Student: A tyrosine marks one end of the helical site on our target, the ribosomal processing cysteine protease Prp from Streptococcus.

The target sequence is: MIQAIFTKDASGWSEMTITGHAGSGEYGFDVICASVSMLALNFANSVEAMTQKMPQVEMVDDGGYLVIQKPHNLTKADDTVWQTLFESVVIGLENLAENESDYVATPVIRQCSTKGKTHD

The starting minibinder is: SRVDREYRSFVRAVTRWFANQAVAVRIAVRRRGVPPEVGEWAYDVKKPFLDRGLAILLAALRADRRARKAALQ

Computed backbone of the complex, before any changes:
Amino acid sequence: MIQAIFTKDASGWSEMTITGHAGSGEYGFDVICASVSMLALNFANSVEAMTQKMPQVEMVDDGGYLVIQKPHNLTKADDTVWQTLFESVVIGLENLAENESDYVATPVIRQCSTKGKTHD
Amino acid sequence: SRVDREYRSFVRAVTRWFANQAVAVRIAVRRRGVPPEVGEWAYDVKKPFLDRGLAILLAALRADRRARKAALQ
């Protein structure tokens, strides 16, 4: 089953993690998995095209794991682009989970509090 | 055949997913209160990548359909 985890911190969206079992053997699952990966990579490519800064993208060879992290040193205007495009991925994955619930789990929103207090 | 029905079902699902990206961008623009021209620019940037991605997936679906039908012969 495909699982998306969207991480939000005090500054807004910061990271997405998309996991699923590669090589499930089920034709429909493999197609939906590829579709999700392509939309996520489209997001990363769009951010680069609009901001001139490539997000950090990590993936395994078999396609079962994909992480996209916010690039460093975004201007305010570039951050607006990142946040807006990120939000569109969240909306898309939520809709996909509603329509393809056999293959896609409801996305998890992970809220990071303020950077952990190292001690008082 | 079952192969053909499954093929058509996934073509429809994948096509719908890629087509809905414009809707998702418009909703995100409204939610964040950004100027609508940012959304227009974002979609213009995304469209060539979306079109290429969809074309790749549709080609893979056609190839898989052919392979599955050949295996039944």
């Amino acid at each position: 089953m495909i699982q998306a985890i969207f991480t939000k911190d005090a500054s807004g969206w910061s990271e997405m993690t998309i996991t699923g079992h590669a090589g499930s053997g089920e034709y429909g699952f493999d197609v939906i998995c590829a579709s999700v990966s392509m939309l996520a990579l489209n997001f990363a490519n769009s951010v680069e095209a609009m901001t001139q800064k490539m997000p950090q993208v990590e993936m395994v060879d078999d396609g079962g794991y994909l992480v996209i992290q916010k690039p460093h040193n975004l201007t305010k205007a570039d951050d607006t682009v990142w946040q807006t495009l990120f939000e569109s991925v969240v909306i898309g994955l939520e809709n996909l989970a509603e329509n393809e619930s056999d293959y896609v789990a409801t996305p998890v929103i992970r809220q990071c509090s303020t950077k952990g207090k190292t001690h008082d | 055949s079952r192969v053909d029905r499954e093929y058509r079902s996934f073509v429809r699902a994948v096509t719908r997913w890629f087509a809905n990206q414009a809707v998702a961008v418009r909703i995100a623009v409204r939610r964040r209160g950004v100027p609508p021209e940012v959304g227009e620019w974002a979609y213009d940037v995304k469209k060539p990548f979306l079109d290429r991605g969809l074309a790749i997936l549709l080609a893979a679906l056609r190839a898989d359909r052919r392979a599955r039908k050949a295996a039944l012969q």

How are its mutants judged?

Tutor: All structures and binding effects here are predicted by computation, and none is measured. Each mutant is compared with the parent, meaning the best design so far.

Student: In the binder's first helix, Trp17 rests against target Ser35 and Leu96. What does Trp17→Ile do?

Tutor: It outperforms the start in silico and becomes the parent. Ile17 keeps both contacts and adds target Val36 and Leu39, while binder Asn20 gains a hydrogen bond to target Asn95. A compact, branched side chain probably fits this aliphatic patch better than a broad ring.

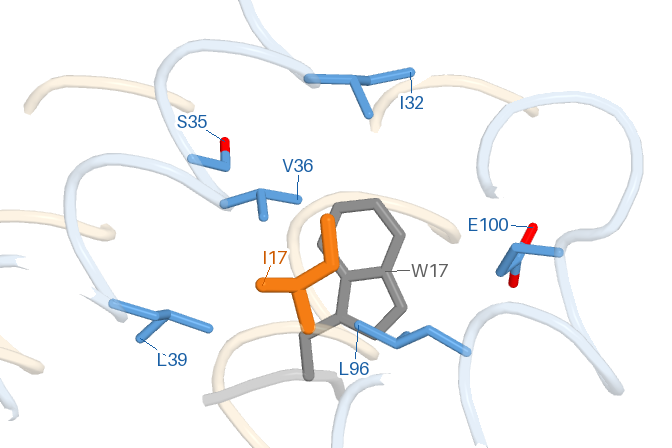
Trp17→Ile near target Ser35, Val36, Leu39 and Leu96, with the old side chain gray, the new one orange and target residues blue. In every panel, a dashed line is a polar contact in that particular model; a bond that most other predictions lack is treated as absent in the text.

Student: What about Asn20→Lys, at the residue now bonded to target Asn95?

Tutor: Predicted affinity is much lower. Lys20 only grazes target Asn95 and Asn99, and the hydrogen bond is gone. A short, neutral amide seems a better partner here than a long, charged chain.

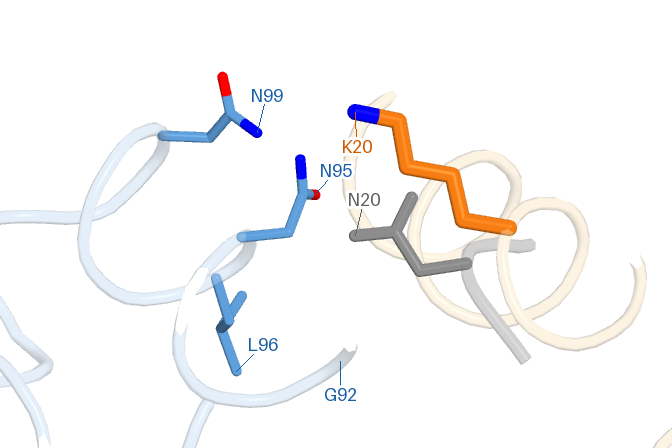
Asn20→Lys beside target Asn95 and Asn99.

Student: On the binder's second helix, Leu50 touches target Asn42. How does Leu50→Phe fare?

Tutor: It is expected to hurt badly. Phe50 meets target Met38 instead, and binder Phe18 loses its contact with target Leu39. The larger ring may disturb the packing around it.

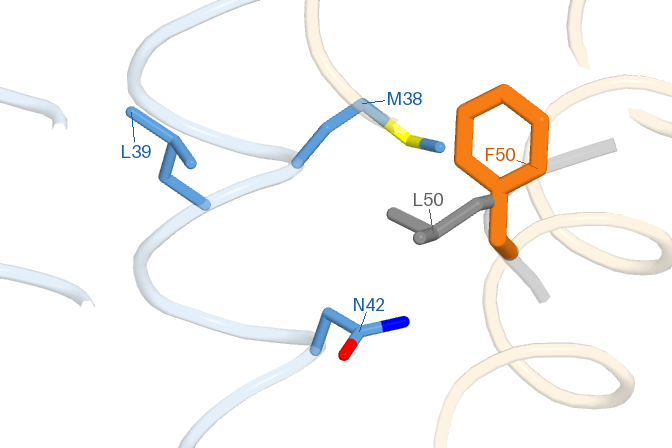
Leu50→Phe with target Met38, Leu39 and Asn42.

Student: On that same helix, Trp41 lies against target Met50, and Asp64 against target Tyr27. What happens with Trp41→Ile + Asp64→Tyr?

Tutor: This mutant greatly underperforms the parent in silico. No reliable bound arrangement emerges, so there are no new contacts to interpret, and neither swap can be blamed alone.

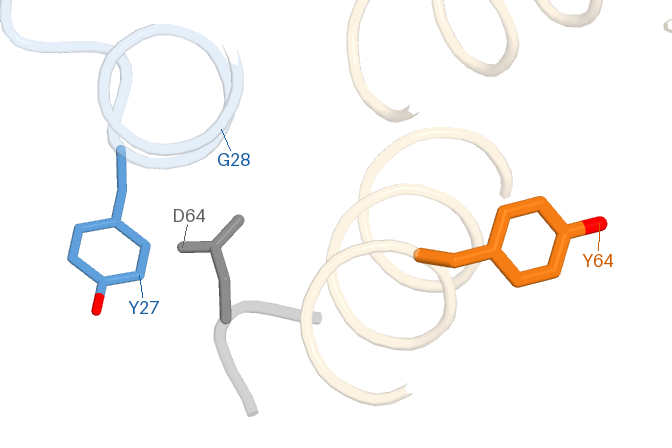
Asp64→Tyr, laid onto the parent's pose, near target Tyr27 and Gly28.

Student: Binder Trp41 and Ala42 both touch target Met50. What about Trp41→Arg + Ala42→Ile?

Tutor: The pair is expected to enhance affinity greatly, and both swaps are carried forward. Arg41 still lies along target Met50 and now hydrogen-bonds to its backbone, while Ile42 spans target Met50 and Thr84. Binder Gln21 also gains a hydrogen bond to the backbone of target Ser88, and binder Val29 reaches target Thr84. Fuller packing and added polar bonds may both contribute, but the credit cannot be divided.

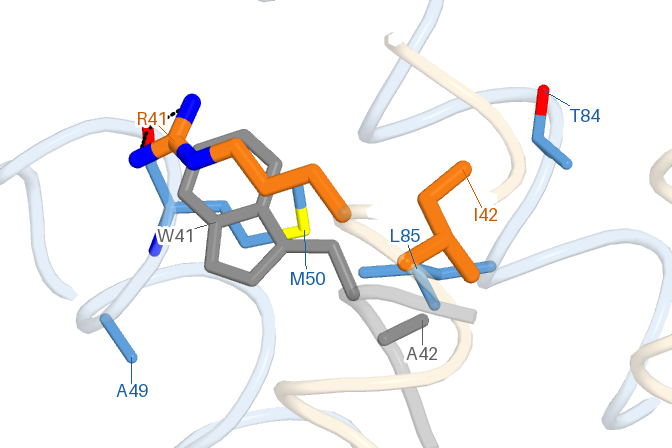
Trp41→Arg + Ala42→Ile around target Ala49, Met50, Thr84 and Leu85.

Student: Arg31, in the binder's first helix, forms a salt bridge with target Glu87 and leans on Ile91. Arg68, in the second, just brushes target Tyr27. What does Arg31→Met + Arg68→Lys do?

Tutor: It is predicted to be harmless but no improvement, so the parent stays. Met31 hardly reaches either partner, Lys68 has no lasting target contact, and some packing elsewhere is lost. The salt bridge appears dispensable, perhaps because water competes for those charges.

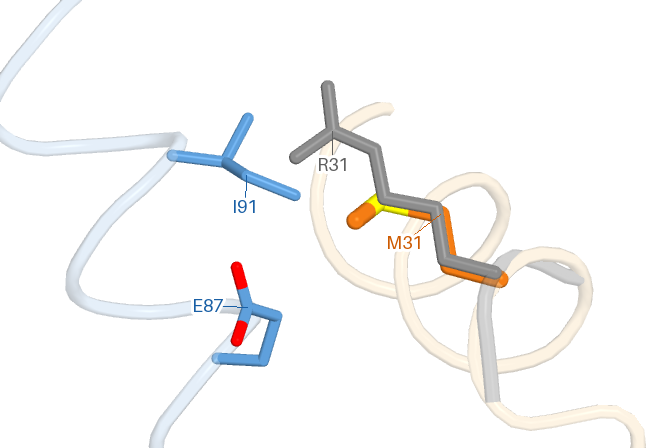
Arg31→Met opposite target Glu87 and Ile91.

Student: Phe18, in the binder's first helix, sits on target Met38 and Leu39. And Phe18→Tyr?

Tutor: That swap is expected to reduce affinity. Tyr18 keeps target Leu39, but both it and binder Ile56 lose target Met38. The added hydroxyl may be awkward to accommodate among nonpolar side chains.

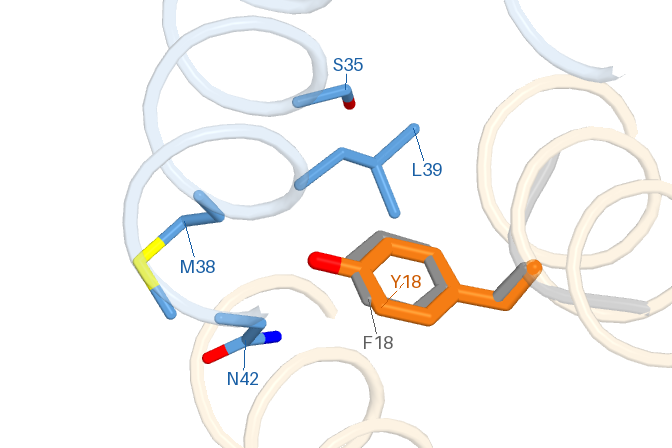
Phe18→Tyr among target Ser35, Met38, Leu39 and Asn42.

Student: The binder's first-helix Ala28 meets target Thr84, Glu87 and Ser88. Its second-helix Lys46 hydrogen-bonds to target Asn42 and Ser46 and touches Leu85. How does Ala28→Gln + Lys46→Tyr compare?

Tutor: It is predicted to be very harmful. Gln28 trades target Thr84 for Ile91, and Tyr46 touches target Asn42 and Leu85 without either hydrogen bond. Crowding at position 28, lost polar bonds at 46, or both could be responsible.

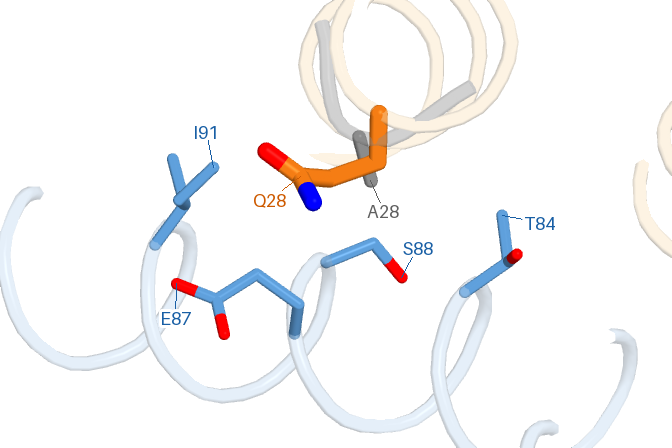
Ala28→Gln facing target Thr84, Glu87, Ser88 and Ile91.

Student: Ala24, in the binder's first helix, nestles against target Ser88 and Ile91, and binder Arg31 still pairs with target Glu87. What about Ala24→Leu + Arg31→Thr?

Tutor: Predicted affinity is far lower, and the binder cannot be placed with confidence. Leucine might crowd the target helix, and threonine is less suited to helices than arginine, but the two effects are not separated.

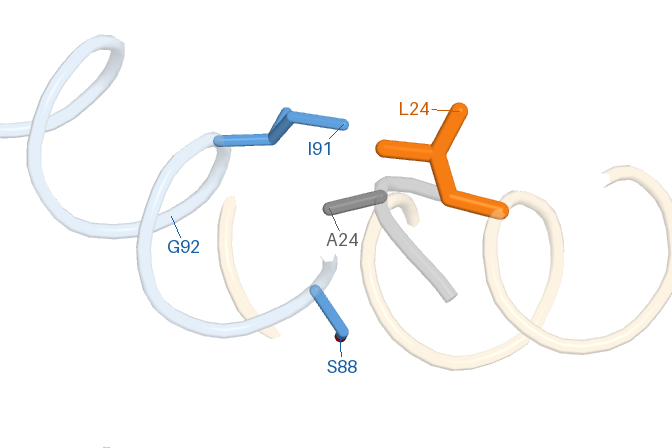
Ala24→Leu near target Ser88, Ile91 and Gly92.

Student: Early in the binder's first helix, Phe10 covers target Tyr27, Gly28 and Val31. What does Phe10→Val do?

Tutor: It underperforms the parent in silico. Val10 keeps target Tyr27 and Gly28 but loses Val31. Binder Glu6 picks up target Tyr27, while binder Val29, Val34 and Ile56 lose contacts, which may reflect a shift in how the whole binder sits.

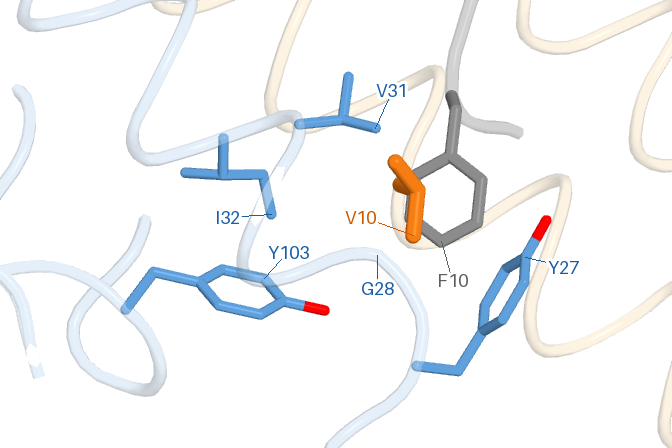
Phe10→Val with target Tyr27, Gly28 and Val31.

Student: And Arg31→Pro, where the arginine contacts target Glu87 and Ile91?

Tutor: It is expected to hurt severely, and no dependable complex is predicted. Since methionine is tolerated here, the likely cause is the backbone: proline lacks the amide hydrogen that a helix uses for bonding.

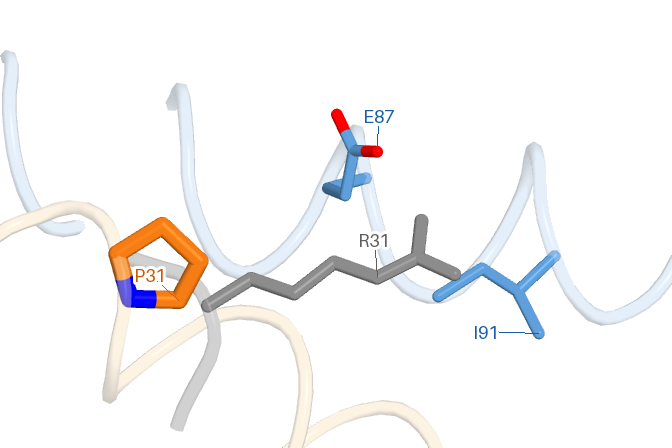
Arg31→Pro beside target Glu87 and Ile91.

Student: Back at the binder ring covering target Tyr27, Gly28 and Val31, how does Phe10→Gly fare?

Tutor: Predicted affinity is higher, and this mutant becomes the parent. Gly10 only skims target Tyr27 and Val31. Binder Glu6 gains a contact with that tyrosine, and binder Asp64 loses one. Removing the side chain may let the helix settle, but the contacts do not explain why glycine and valine go opposite ways.

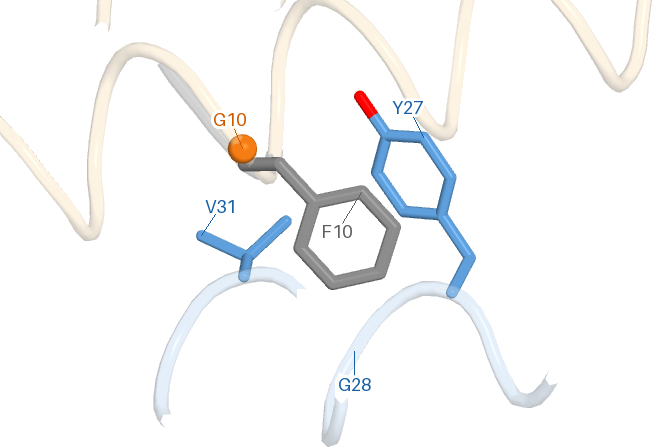
Phe10→Gly near target Tyr27, Gly28 and Val31.

Student: What about Ala24→Tyr, at the methyl group facing target Ser88 and Ile91?

Tutor: It is predicted to be harmful. Tyr24 keeps those contacts, adds target Gly92 and hydrogen-bonds to target Asn95, while binder Arg16 gains a salt bridge with target Glu100. However, binder Gln21 loses its hydrogen bonds to target Ser88, and binder Ile17 loses target Leu39. The ring apparently displaces interactions worth more than those it brings.

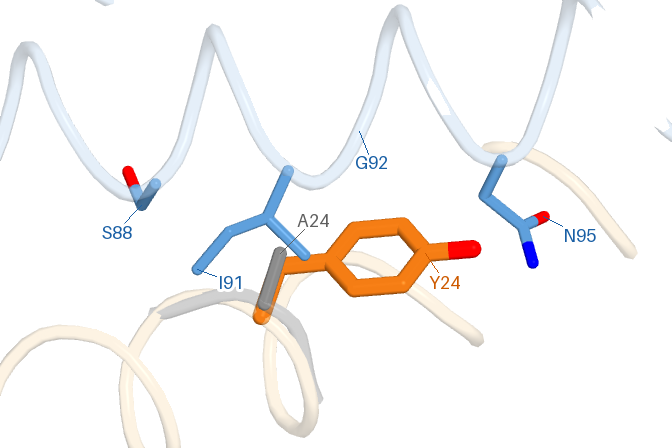
Ala24→Tyr along target Ser88, Ile91, Gly92 and Asn95.

Student: Val34, in the binder's loop, touches target Thr80, and binder Ile42 spans target Met50 and Thr84. What happens with Val34→His + Ile42→Trp?

Tutor: Together they are expected to reduce affinity sharply. The binder's placement becomes uncertain. Tryptophan may be too bulky for the space isoleucine fills, though the histidine could also matter.

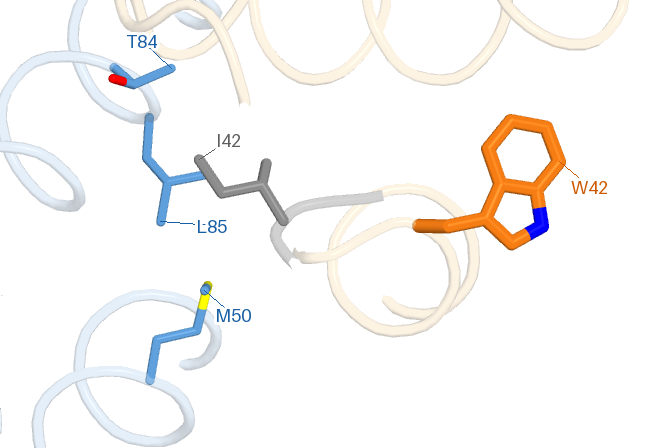
Ile42→Trp, laid onto the parent's pose, with target Met50, Thr84 and Leu85.

Student: Val25, in the binder's first helix, contacts target Ser88. What does Val25→Ile change?

Tutor: Predicted affinity is about the same, so valine stays. Ile25 touches the same serine. Binder Ile42 gains target Val81 and Leu85, while binder Arg41 loses its bond to the backbone of target Met50, and these changes may cancel.

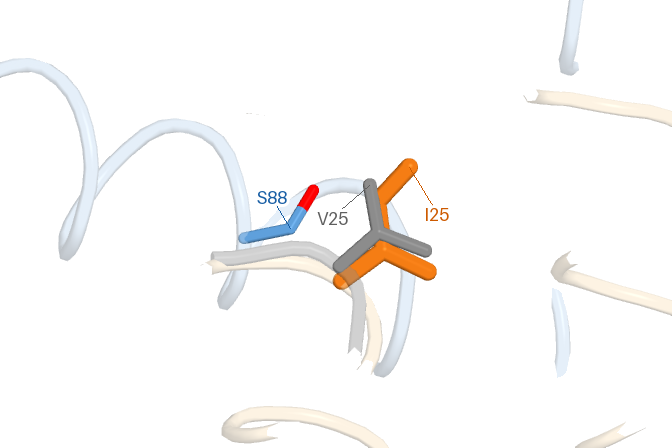
Val25→Ile next to target Ser88.

Student: And Ala24→Ser, again at the contact with target Ser88 and Ile91?

Tutor: In silico it underperforms by a wide margin, with no trustworthy binding geometry. Serine is barely larger than alanine, so bulk cannot be the whole story at this position. Burying a hydroxyl against target Ile91, or weakening the binder's helix, may be costly.

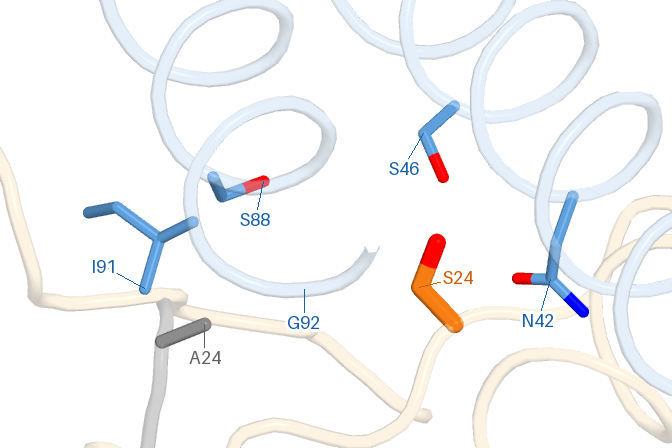
Ala24→Ser, laid onto the parent's pose, near target Ser88, Ile91 and Gly92.

Student: How about Ile42→Asn, where the isoleucine lies against target Met50 and Thr84?

Tutor: That is expected to hurt greatly, and the prediction settles on no clear complex. Asparagine is similar in size but polar, which suggests that this spot needs a nonpolar side chain.

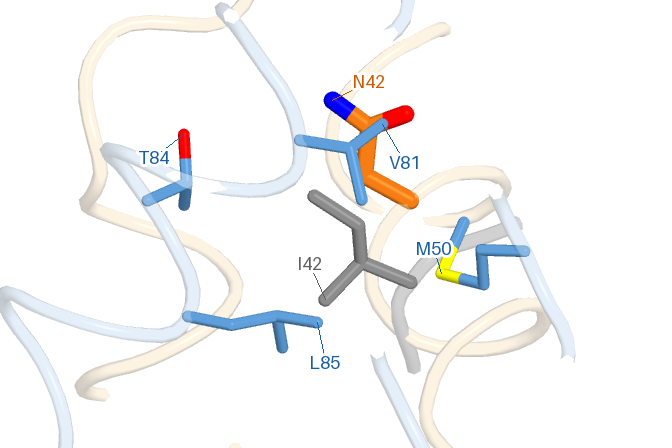
Ile42→Asn, laid onto the parent's pose, among target Met50, Val81, Thr84 and Leu85.

Student: Which design comes out best overall?

Tutor: The one carrying Phe10→Gly + Trp17→Ile + Trp41→Arg + Ala42→Ile, which far outperforms the start in silico and has a confidently predicted interface.

Its sequence is: SRVDREYRSGVRAVTRIFANQAVAVRIAVRRRGVPPEVGERIYDVKKPFLDRGLAILLAALRADRRARKAALQ

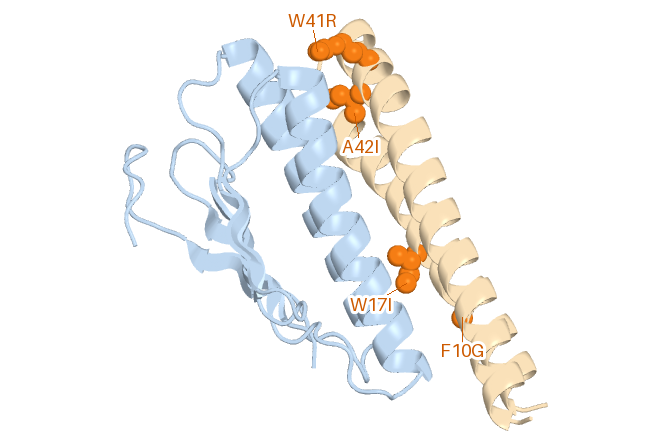
The final complex, with the target pale blue, the binder pale orange and side chains that differ from the start as orange spheres.

Student: So what does this target want from a binder?

Tutor: The predictions favor closely fitted nonpolar packing from both binder helices. Binder Ile17 and Phe18 cover the patch around target Met38, Leu39 and Leu96, with leucine preferred to phenylalanine at binder position 50. Binder Ile42 bridges target Met50 and Thr84, favored jointly with Arg41 and its bond to the target backbone. Alanine is preferred at binder position 24, against target Ser88 and Ile91, and possibly at 28.

Among the binder's polar residues, the predictions favor keeping Asn20 and, less directly, the hydrogen bonds of Gln21 and Lys46, while the salt bridge of Arg31 looks optional. At binder position 10, near target Tyr27, glycine ranks above both phenylalanine and valine. The predictions argue against proline at binder position 31, polar groups at 18, 24 and 42, and extra bulk that wins new contacts at the expense of existing ones.